# A nanobody against an acidic patch of Clp protease

An acidic protein surface poses an awkward problem. Its carboxylates are comfortable in water, and a binder that covers them must repay the lost hydration with well-placed hydrogen bonds or opposite charges. This site, on Clp protease from Nocardioides, mixes aspartates and glutamates with a few hydrophobic and basic side chains, spread over helices and loops.

Target sequence: MLERFTRNARDVVLRAHEAARAAGAAEVLPAHLFVTLVDTDGTLAVNVLEDLGATREEVRRVVRGLTGHRPMGLSTDDAEALRLLGIDLDDVMRRIDRDLGGAAENETTGPRKVRHARPRFAKASKKVLELSLREAIRLGDGFIGSEHILLGLLRAADPVVIGTLEAFDLKPEDVRRAVEEAERRTG

The binder is a 119-residue nanobody, numbered sequentially along its chain rather than by an antibody scheme.

Starting sequence: EVQLVESGGGLVQPGGSLRLSCAASGRPIFYYLMGWFRQAPGQEREFVALIGRSGDKTDYSDSAKGRFTISRDNAKNTVYLQMNSLKPEDTGVYFCAATKRPRSTDYYWGQGTQVTVSS

Backbone model:
């Protein structure tokens, strides 16, 4: 699955997974993907959100309010520190790819979780990533970028994502239109 | 950066009508909420009207309600203010404005167009 993802999109998936792990969360939620996506500078997705007035700091504030102040992101400094400690990021990505590949069908009888155990992707987050592929296909792209993860988040209609957009007077269609315009500008 | 150029101002008698236009360039206006403000000589610039990105939501000052209509044509990259039943107190320079956030005071401004309502 992740082999079609760009470097930036893989980084979003990795950092969202590590944010959930660092917070002791049992699952990687769509909100983890969303906050991490917004924190990933230099991407078309972030540039579009900034152009629509949905700045990183304001998005974090709104998401924090909507999630009862639970941590949803991992700072860039924390992610960099993990890499400097010699964490094999390719190995981490291989394990995430195995989880997303459906080897663990997310049964309620899943294995007991050990403290500091690796979180699993929630069904809603797996749906977001599946929809990201469908958005890439719809746009005629041969890759899945962070912009397609953003479109997948919108299409999945996660309450935290939609509620955040409403704080900026944004509808999913506004964001979709802006992504499509930005892709044409760079084409 | 979005750039805004107003037109359509002029001299009109009380009770008359004018239609202001704001041509945008540099960026598509669907990125922005769009509005109109006005300023009489010696007065602070005051809010007249605001329209959301899709055109579904509008807001007006008390003095504009029922007389003025803001609209947008995103395909033409243009915003309009239809002003009916004009009064001498409507006299001033009318500015087109663009903002990314509904409660922001950070606006991109046009140069303004003069409206004079004279009995």
């Amino acid at each position: 699955m992740l082999e079609r993802f760009t470097r930036n999109a893989r980084d979003v998936v990795l950092r969202a997974h590590e944010a959930a792990r660092a917070a002791g969360a049992a699952e990687v939620l769509p909100a983890h993907l969303f906050v991490t996506l917004v924190d990933t500078d230099g991407t078309l997705a972030v540039n579009v959100l900034e152009d629509l007035g949905a700045t990183r700091e304001e998005v974090r504030r709104v998401v924090r309010g909507l999630t009862g102040h639970r941590p949803m992101g991992l700072s860039t400094d924390d992610a960099e520190a993990l890499r400097l400690l010699g964490i094999d990021l390719d190995d981490v990505m291989r394990r995430i790819d195995r989880d997303l590949g459906g080897a663990a069908e997310n049964e309620t009888t899943g294995p007991r979780k050990v403290r500091h155990a690796r979180p699993r992707f929630a069904k809603a987050s797996k749906k977001v990533l599946e929809l990201s592929l469908r958005e890439a296909i719809r746009l005629g792209d041969g890759f899945i970028g962070s912009e397609h993860i953003l479109l997948g988040l919108l299409r999945a209609a996660d309450p935290v994502v939609i509620g955040t957009l409403e704080a900026f007077d944004l509808k999913p269609e506004d964001v979709r239109r802006a992504v499509e315009e930005a892709e044409r500008r760079t084409g | 950066e979005v750039q805004l150029v107003e037109s359509g101002g002029g001299l009109v008698q009380p009770g008359g009508s004018l239609r202001l236009s704001c041509a945008a360039s540099g960026r598509p206006i669907f990125y922005y909420l769009m509005g109109w403000f006005r300023q009489a000589p010696g007065q602070e610039r005051e809010f007249v009207a605001l329209i959301g990105r899709s055109g579904d939501k509008t807001d007006y000052s008390d003095s504009a309600k029922g007389r003025f209509t803001i609209s947008r044509d995103n395909a033409k990259n243009t915003v309009y203010l239809q002003m009916n039943s004009l009064k001498p107190e409507d006299t001033g320079v009318y500015f087109c404005a663009a903002t990314k956030r509904p409660r922001s005071t950070d606006y991109y401004w046009g140069q303004g167009t003069q409206v004079t309502v004279s009995s």

All structures and binding outcomes here are predictions from modeled interfaces, not measurements. Each round makes one mutation in the best design so far and is compared with that design.

At the start, the binder's CDR1 loop lies against target Asp51, Leu52 and the helix carrying Arg177, Ala178 and Glu181. CDR2 meets the target's stretch from Phe168 to Lys171, while CDR3 touches its Asp51, Gly53 and Phe168.

## CDR1 and CDR2 along the target's helices

Round 1 makes Tyr31Arg in CDR1, and predicted binding is greatly reduced. The tyrosine rests against target Asp51, Leu52, Ala178 and Glu181, hydrogen-bonding to the last. With arginine, the complex has no reliable model, so there are no new contacts to inspect. Nearby acids evidently do not guarantee that a positive side chain will fit, and the starting design stays.

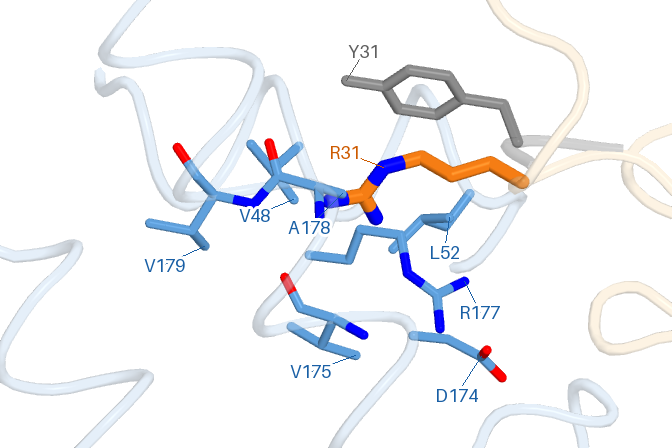
Tyr31Arg laid onto the earlier design's pose near target Leu52, Asp174, Arg177 and Ala178, with the old side chain gray, the new one orange and target residues blue. Only one of the repeated predictions is pictured each time, with dashes for its possible hydrogen bonds; the discussion ignores those that don't recur across predictions.

In round 2, Ser54Ala in CDR2 ranks lower in predicted binding and is set aside. The serine only grazes target Lys171, yet the alanine variant cannot be placed with confidence. Losing a hydroxyl at a polar surface may matter, but so faint a contact does not explain the result.

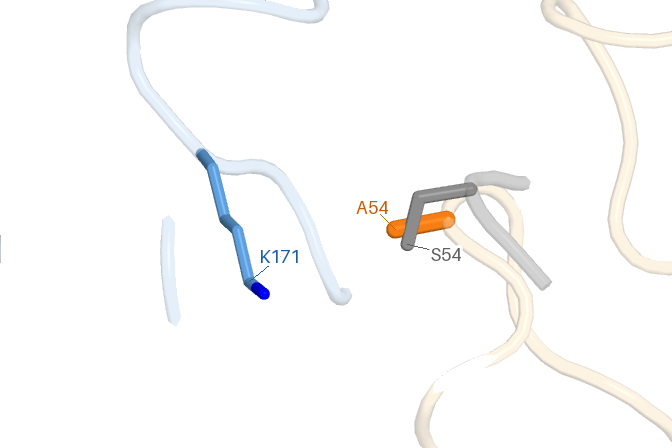
Ser54Ala shown with target Lys171.

Round 3 tries Ser54His at the same position, and predicted binding is improved. Histidine lies against target Lys171 and Asp174 and forms a hydrogen bond to Asp174. Its polar ring plausibly reaches a partner that serine is too short to engage.

The rest of the interface shifts too. Binder Arg101 gains contact with target Phe168, and binder Arg27 escapes the like charge of target Arg185. On the other hand, binder Asp56 approaches target Asp169, and binder Pro28 and Phe30 lose contact with target Glu181 and Ala178, respectively. His54 is carried forward.

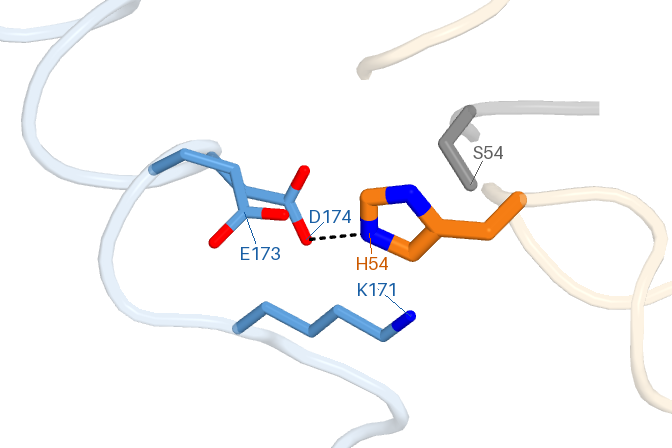
Ser54His shown with target Lys171, Glu173 and Asp174.

Phe30Trp, the CDR1 mutation of round 4, is predicted to be helpful and is kept. Phenylalanine at this stage leans on target Arg177, whereas tryptophan covers Ala178 as well. Alanine's small side chain leaves room on a helix face, and the broader indole ring probably makes better use of it.

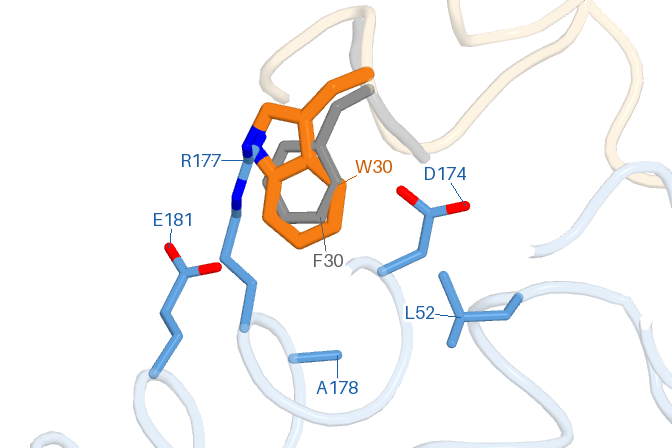
Phe30Trp shown with target Leu52, Asp174, Arg177, Ala178 and Glu181.

Round 5 brings Tyr31Lys, which outperforms the best design so far in silico. Tyrosine's hydrogen bond to target Glu181 gives way to a salt bridge with Asp51, while contact with Leu52 persists. Binder Trp30 now reaches Leu52 too. These gains appear to outweigh the lysine's proximity to positively charged target Arg185.

Charge alone cannot explain why lysine and arginine fare so differently here. Lysine's slimmer tip may fit where a guanidinium group does not, although arginine was tested before positions 30 and 54 changed. Lys31 joins His54 and Trp30.

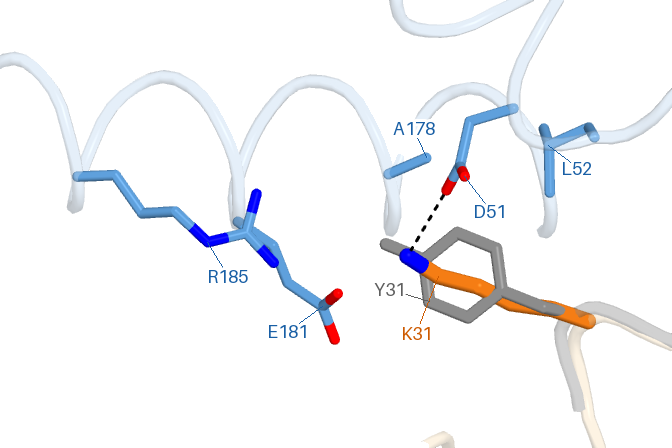
Tyr31Lys shown with target Asp51, Leu52, Ala178, Glu181 and Arg185.

## CDR3 and CDR1 around target Leu52 and Gly53

With Lys100Val in CDR3, round 6 leaves predicted binding essentially unchanged. The lysine sits against target Asp51, Leu52 and Gly53, making both a salt bridge to Asp51 and a hydrogen bond to its backbone. Valine retains only the Gly53 contact. Elsewhere, binder Trp30 loses target Leu52, and binder His54 loses a contact it has by now with target Glu173.

A residue can therefore look busy yet be replaceable. Perhaps lysine's interactions barely repay its desolvation, since binder Arg27 and Lys31 already pair with target Asp51. With no gain from valine, Lys100 stays.

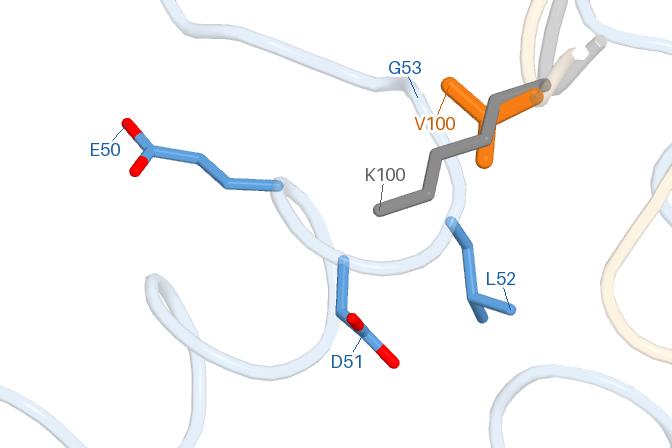
Lys100Val shown with target Glu50, Asp51, Leu52 and Gly53.

Round 7 applies Trp30Phe in CDR1, and the variant is far inferior by the computed score. Tryptophan now spans target Leu52, Asp174, Arg177 and Ala178, but phenylalanine reaches only Arg177. Together with round 4, this suggests that the larger ring is valuable because it bridges separate helices. Trp30 is retained.

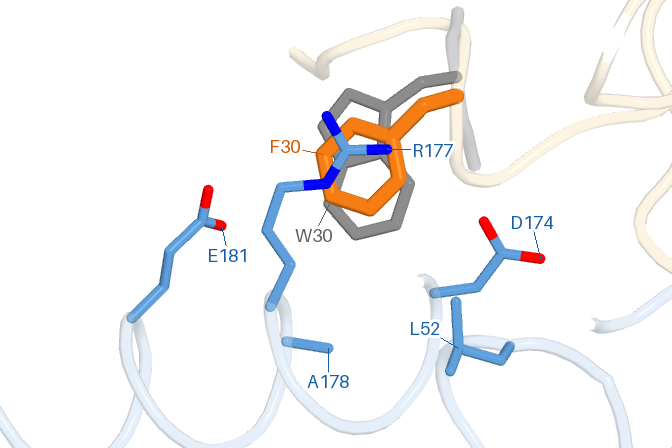
Trp30Phe shown with target Leu52, Asp174, Arg177, Ala178 and Glu181.

Arg101Tyr in CDR3 follows in round 8 and underperforms in silico. Arginine lies along target Gly53, Glu58 and Phe168. Tyrosine keeps the latter two and adds hydrogen bonds to Glu58 and Arg61, but gives up Gly53. The new bonds may not compensate for removing a long, positive side chain from an acidic neighborhood, and Arg101 stays.

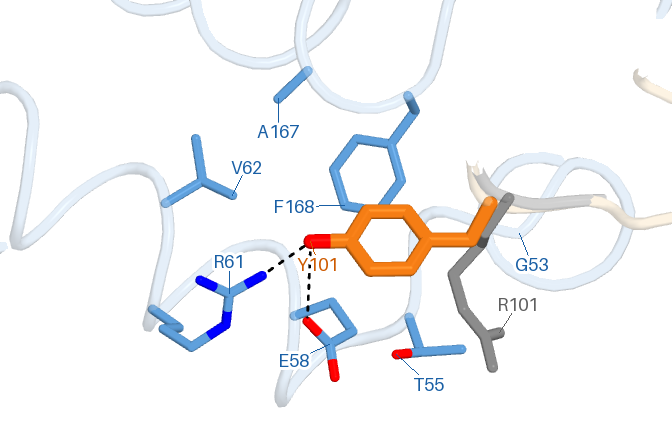
Arg101Tyr shown with target Gly53, Glu58, Arg61 and Phe168.

## CDR2 and the target's Asp169 loop

In round 9, Arg53Phe is predicted to be very harmful and is discarded. The arginine hydrogen-bonds to the backbone of target Leu52, Phe168 and Asp169 and rests on Leu170, while its own backbone also bonds to Asp169. The phenylalanine variant yields no trustworthy pose. A guanidinium group can donate to several backbone carbonyls at once and a phenyl ring cannot, so the mutation probably removes an anchor.

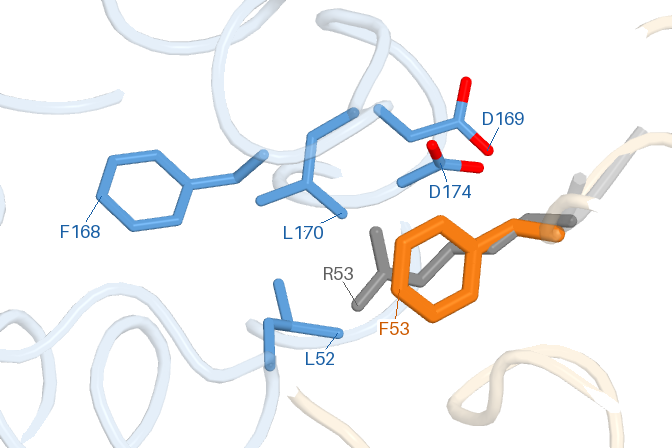
Arg53Phe shown with target Leu52, Phe168, Asp169, Leu170 and Asp174.

Round 10 tests His54Ser, and predicted binding is sharply reduced. Histidine contacts target Lys171, Glu173 and Asp174 and hydrogen-bonds to Asp174. With serine, the binder's placement becomes uncertain. Both small residues tried here trail histidine, which suggests that reach matters along with polarity. His54 remains.

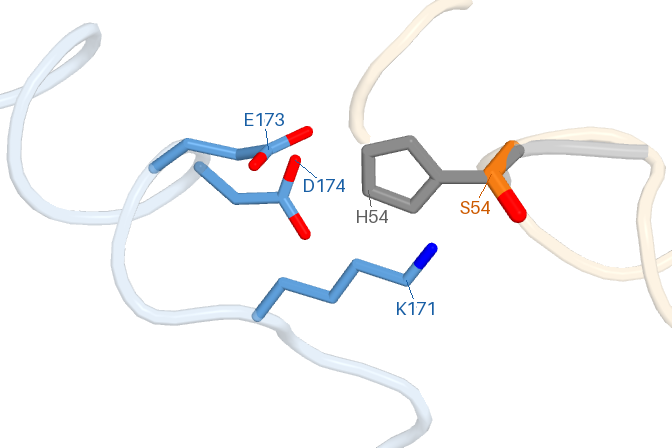
His54Ser laid onto the earlier design's pose, with target Lys171, Glu173 and Asp174.

Gly52Lys, in round 11, ranks lower in the prediction and is not kept. The binder's glycine only brushes target Asp169, whereas lysine presses against it without forming a salt bridge. The added bulk may disturb the CDR2 loop right beside binder Arg53.

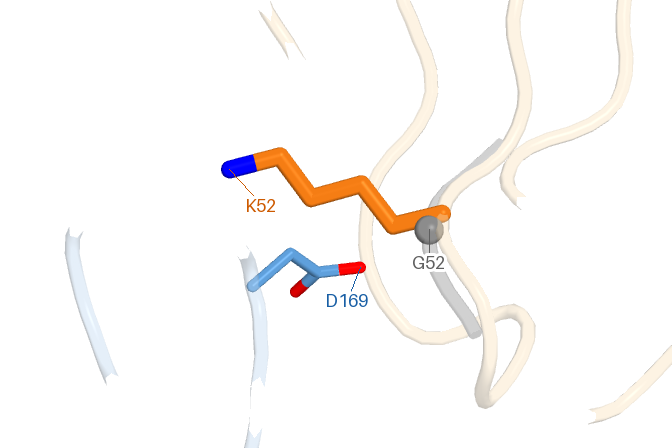
Gly52Lys shown with target Asp169.

Round 12 makes Gly52Arg, which is also inferior by the computed score. Unlike glycine, arginine packs against target Asp169 and forms a salt bridge with it, but binder His54 loses target Glu173. Since both long cations fall short, with or without an ion pair, the loop may need glycine's small size or backbone freedom. Gly52 stays.

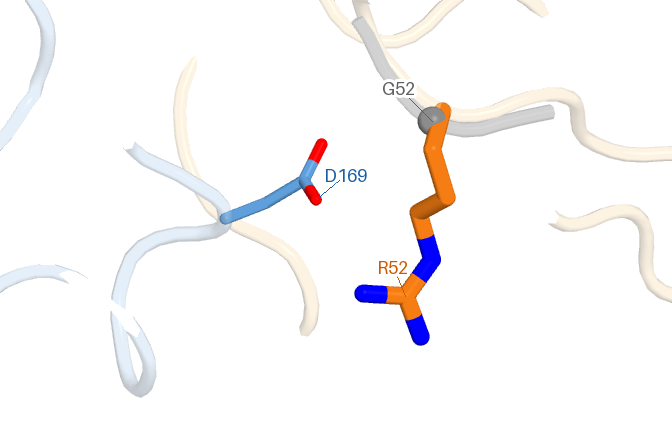
Gly52Arg shown with target Asp169.

## CDR1 and CDR3 beside target Phe168

Leu33Gln in CDR1 is predicted to be harmful in round 13 and is dropped. Both side chains touch target Asp169, but with glutamine, binder Arg101 and Pro102 lose contact with target Phe168. Leucine's compact hydrophobic shape may help hold the neighboring loops in position.

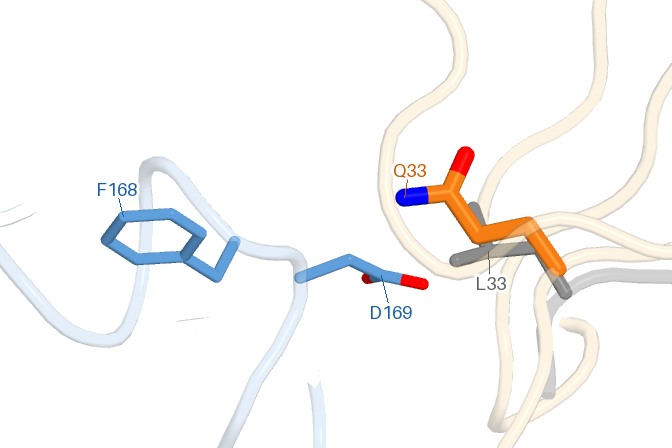
Leu33Gln shown with target Phe168 and Asp169.

Round 14 substitutes Leu33Tyr, and predicted binding is reduced. Where leucine touches only target Asp169, tyrosine packs against Phe168 and Asp169 and hydrogen-bonds to the backbone of both. However, binder His54 no longer packs on target Glu173 or Asp174, and binder Asp56 loses its salt bridge to target Lys171. As with glutamine, the cost seems to fall on another loop, so Leu33 is retained.

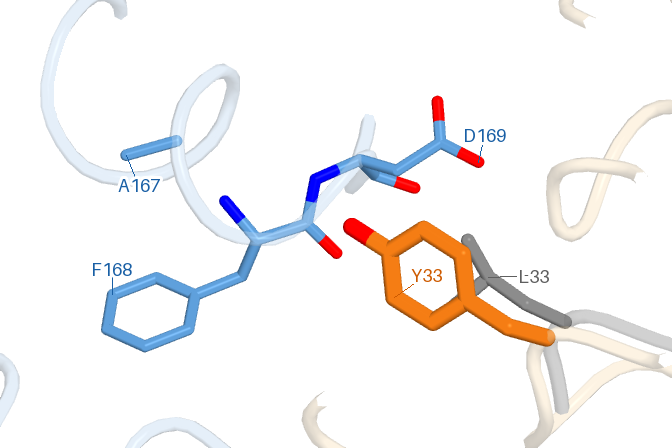
Leu33Tyr shown with target Ala167, Phe168 and Asp169.

In round 15, Arg101Asn in CDR3 underperforms in silico. Arginine's packing on target Gly53, Glu58 and Phe168 dwindles to glancing contacts with the latter two, although binder Arg103 gains a hydrogen bond to the backbone of target Ala167. Like tyrosine, asparagine lacks both the positive charge and the Gly53 contact, and either loss could be responsible. Arg101 is kept.

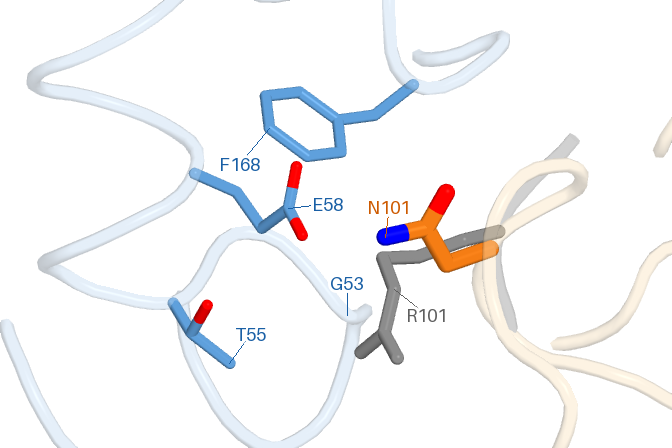
Arg101Asn shown with target Gly53, Thr55, Glu58 and Phe168.

## What this surface asks of a binder

The best design overall comes from round 5 and carries Phe30Trp, Tyr31Lys and Ser54His. It ranks far higher than the starting design in predicted binding, and its interface is modeled with confidence.

Final sequence: EVQLVESGGGLVQPGGSLRLSCAASGRPIWKYLMGWFRQAPGQEREFVALIGRHGDKTDYSDSAKGRFTISRDNAKNTVYLQMNSLKPEDTGVYFCAATKRPRSTDYYWGQGTQVTVSS

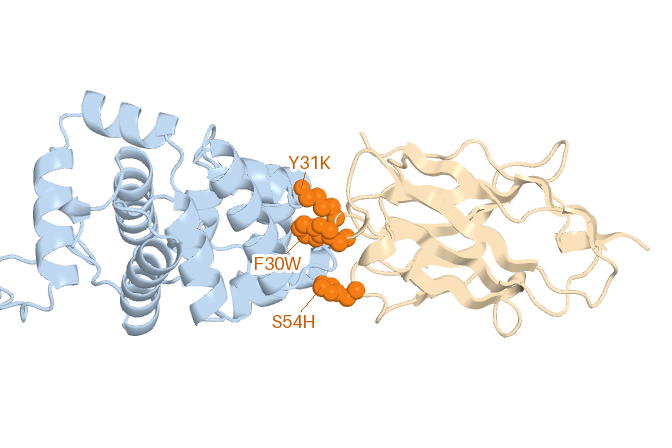
The final complex, with the target pale blue, the binder pale orange and the side chains that differ from the start as orange spheres.

The predictions favor an interface built on binder positions 30, 53 and 54. They call for a broad aromatic ring at 30 to span target Leu52 and the helix around Ala178, arginine at 53 to bond with the target's backbone, and histidine at 54 to reach target Asp174. In support, they favor lysine at 31 paired with target Asp51, and arginine at 101 lying across target Gly53, Glu58 and Phe168. Position 100 tolerates valine as well as lysine.

The predictions also favor keeping glycine at binder position 52 and leucine at 33. They argue against smaller residues at 30 or 54, and against phenylalanine at 53. Above all, they warn against adding positive charge merely because the surface is acidic, or gaining a hydrogen bond at the expense of a neighboring loop's fit.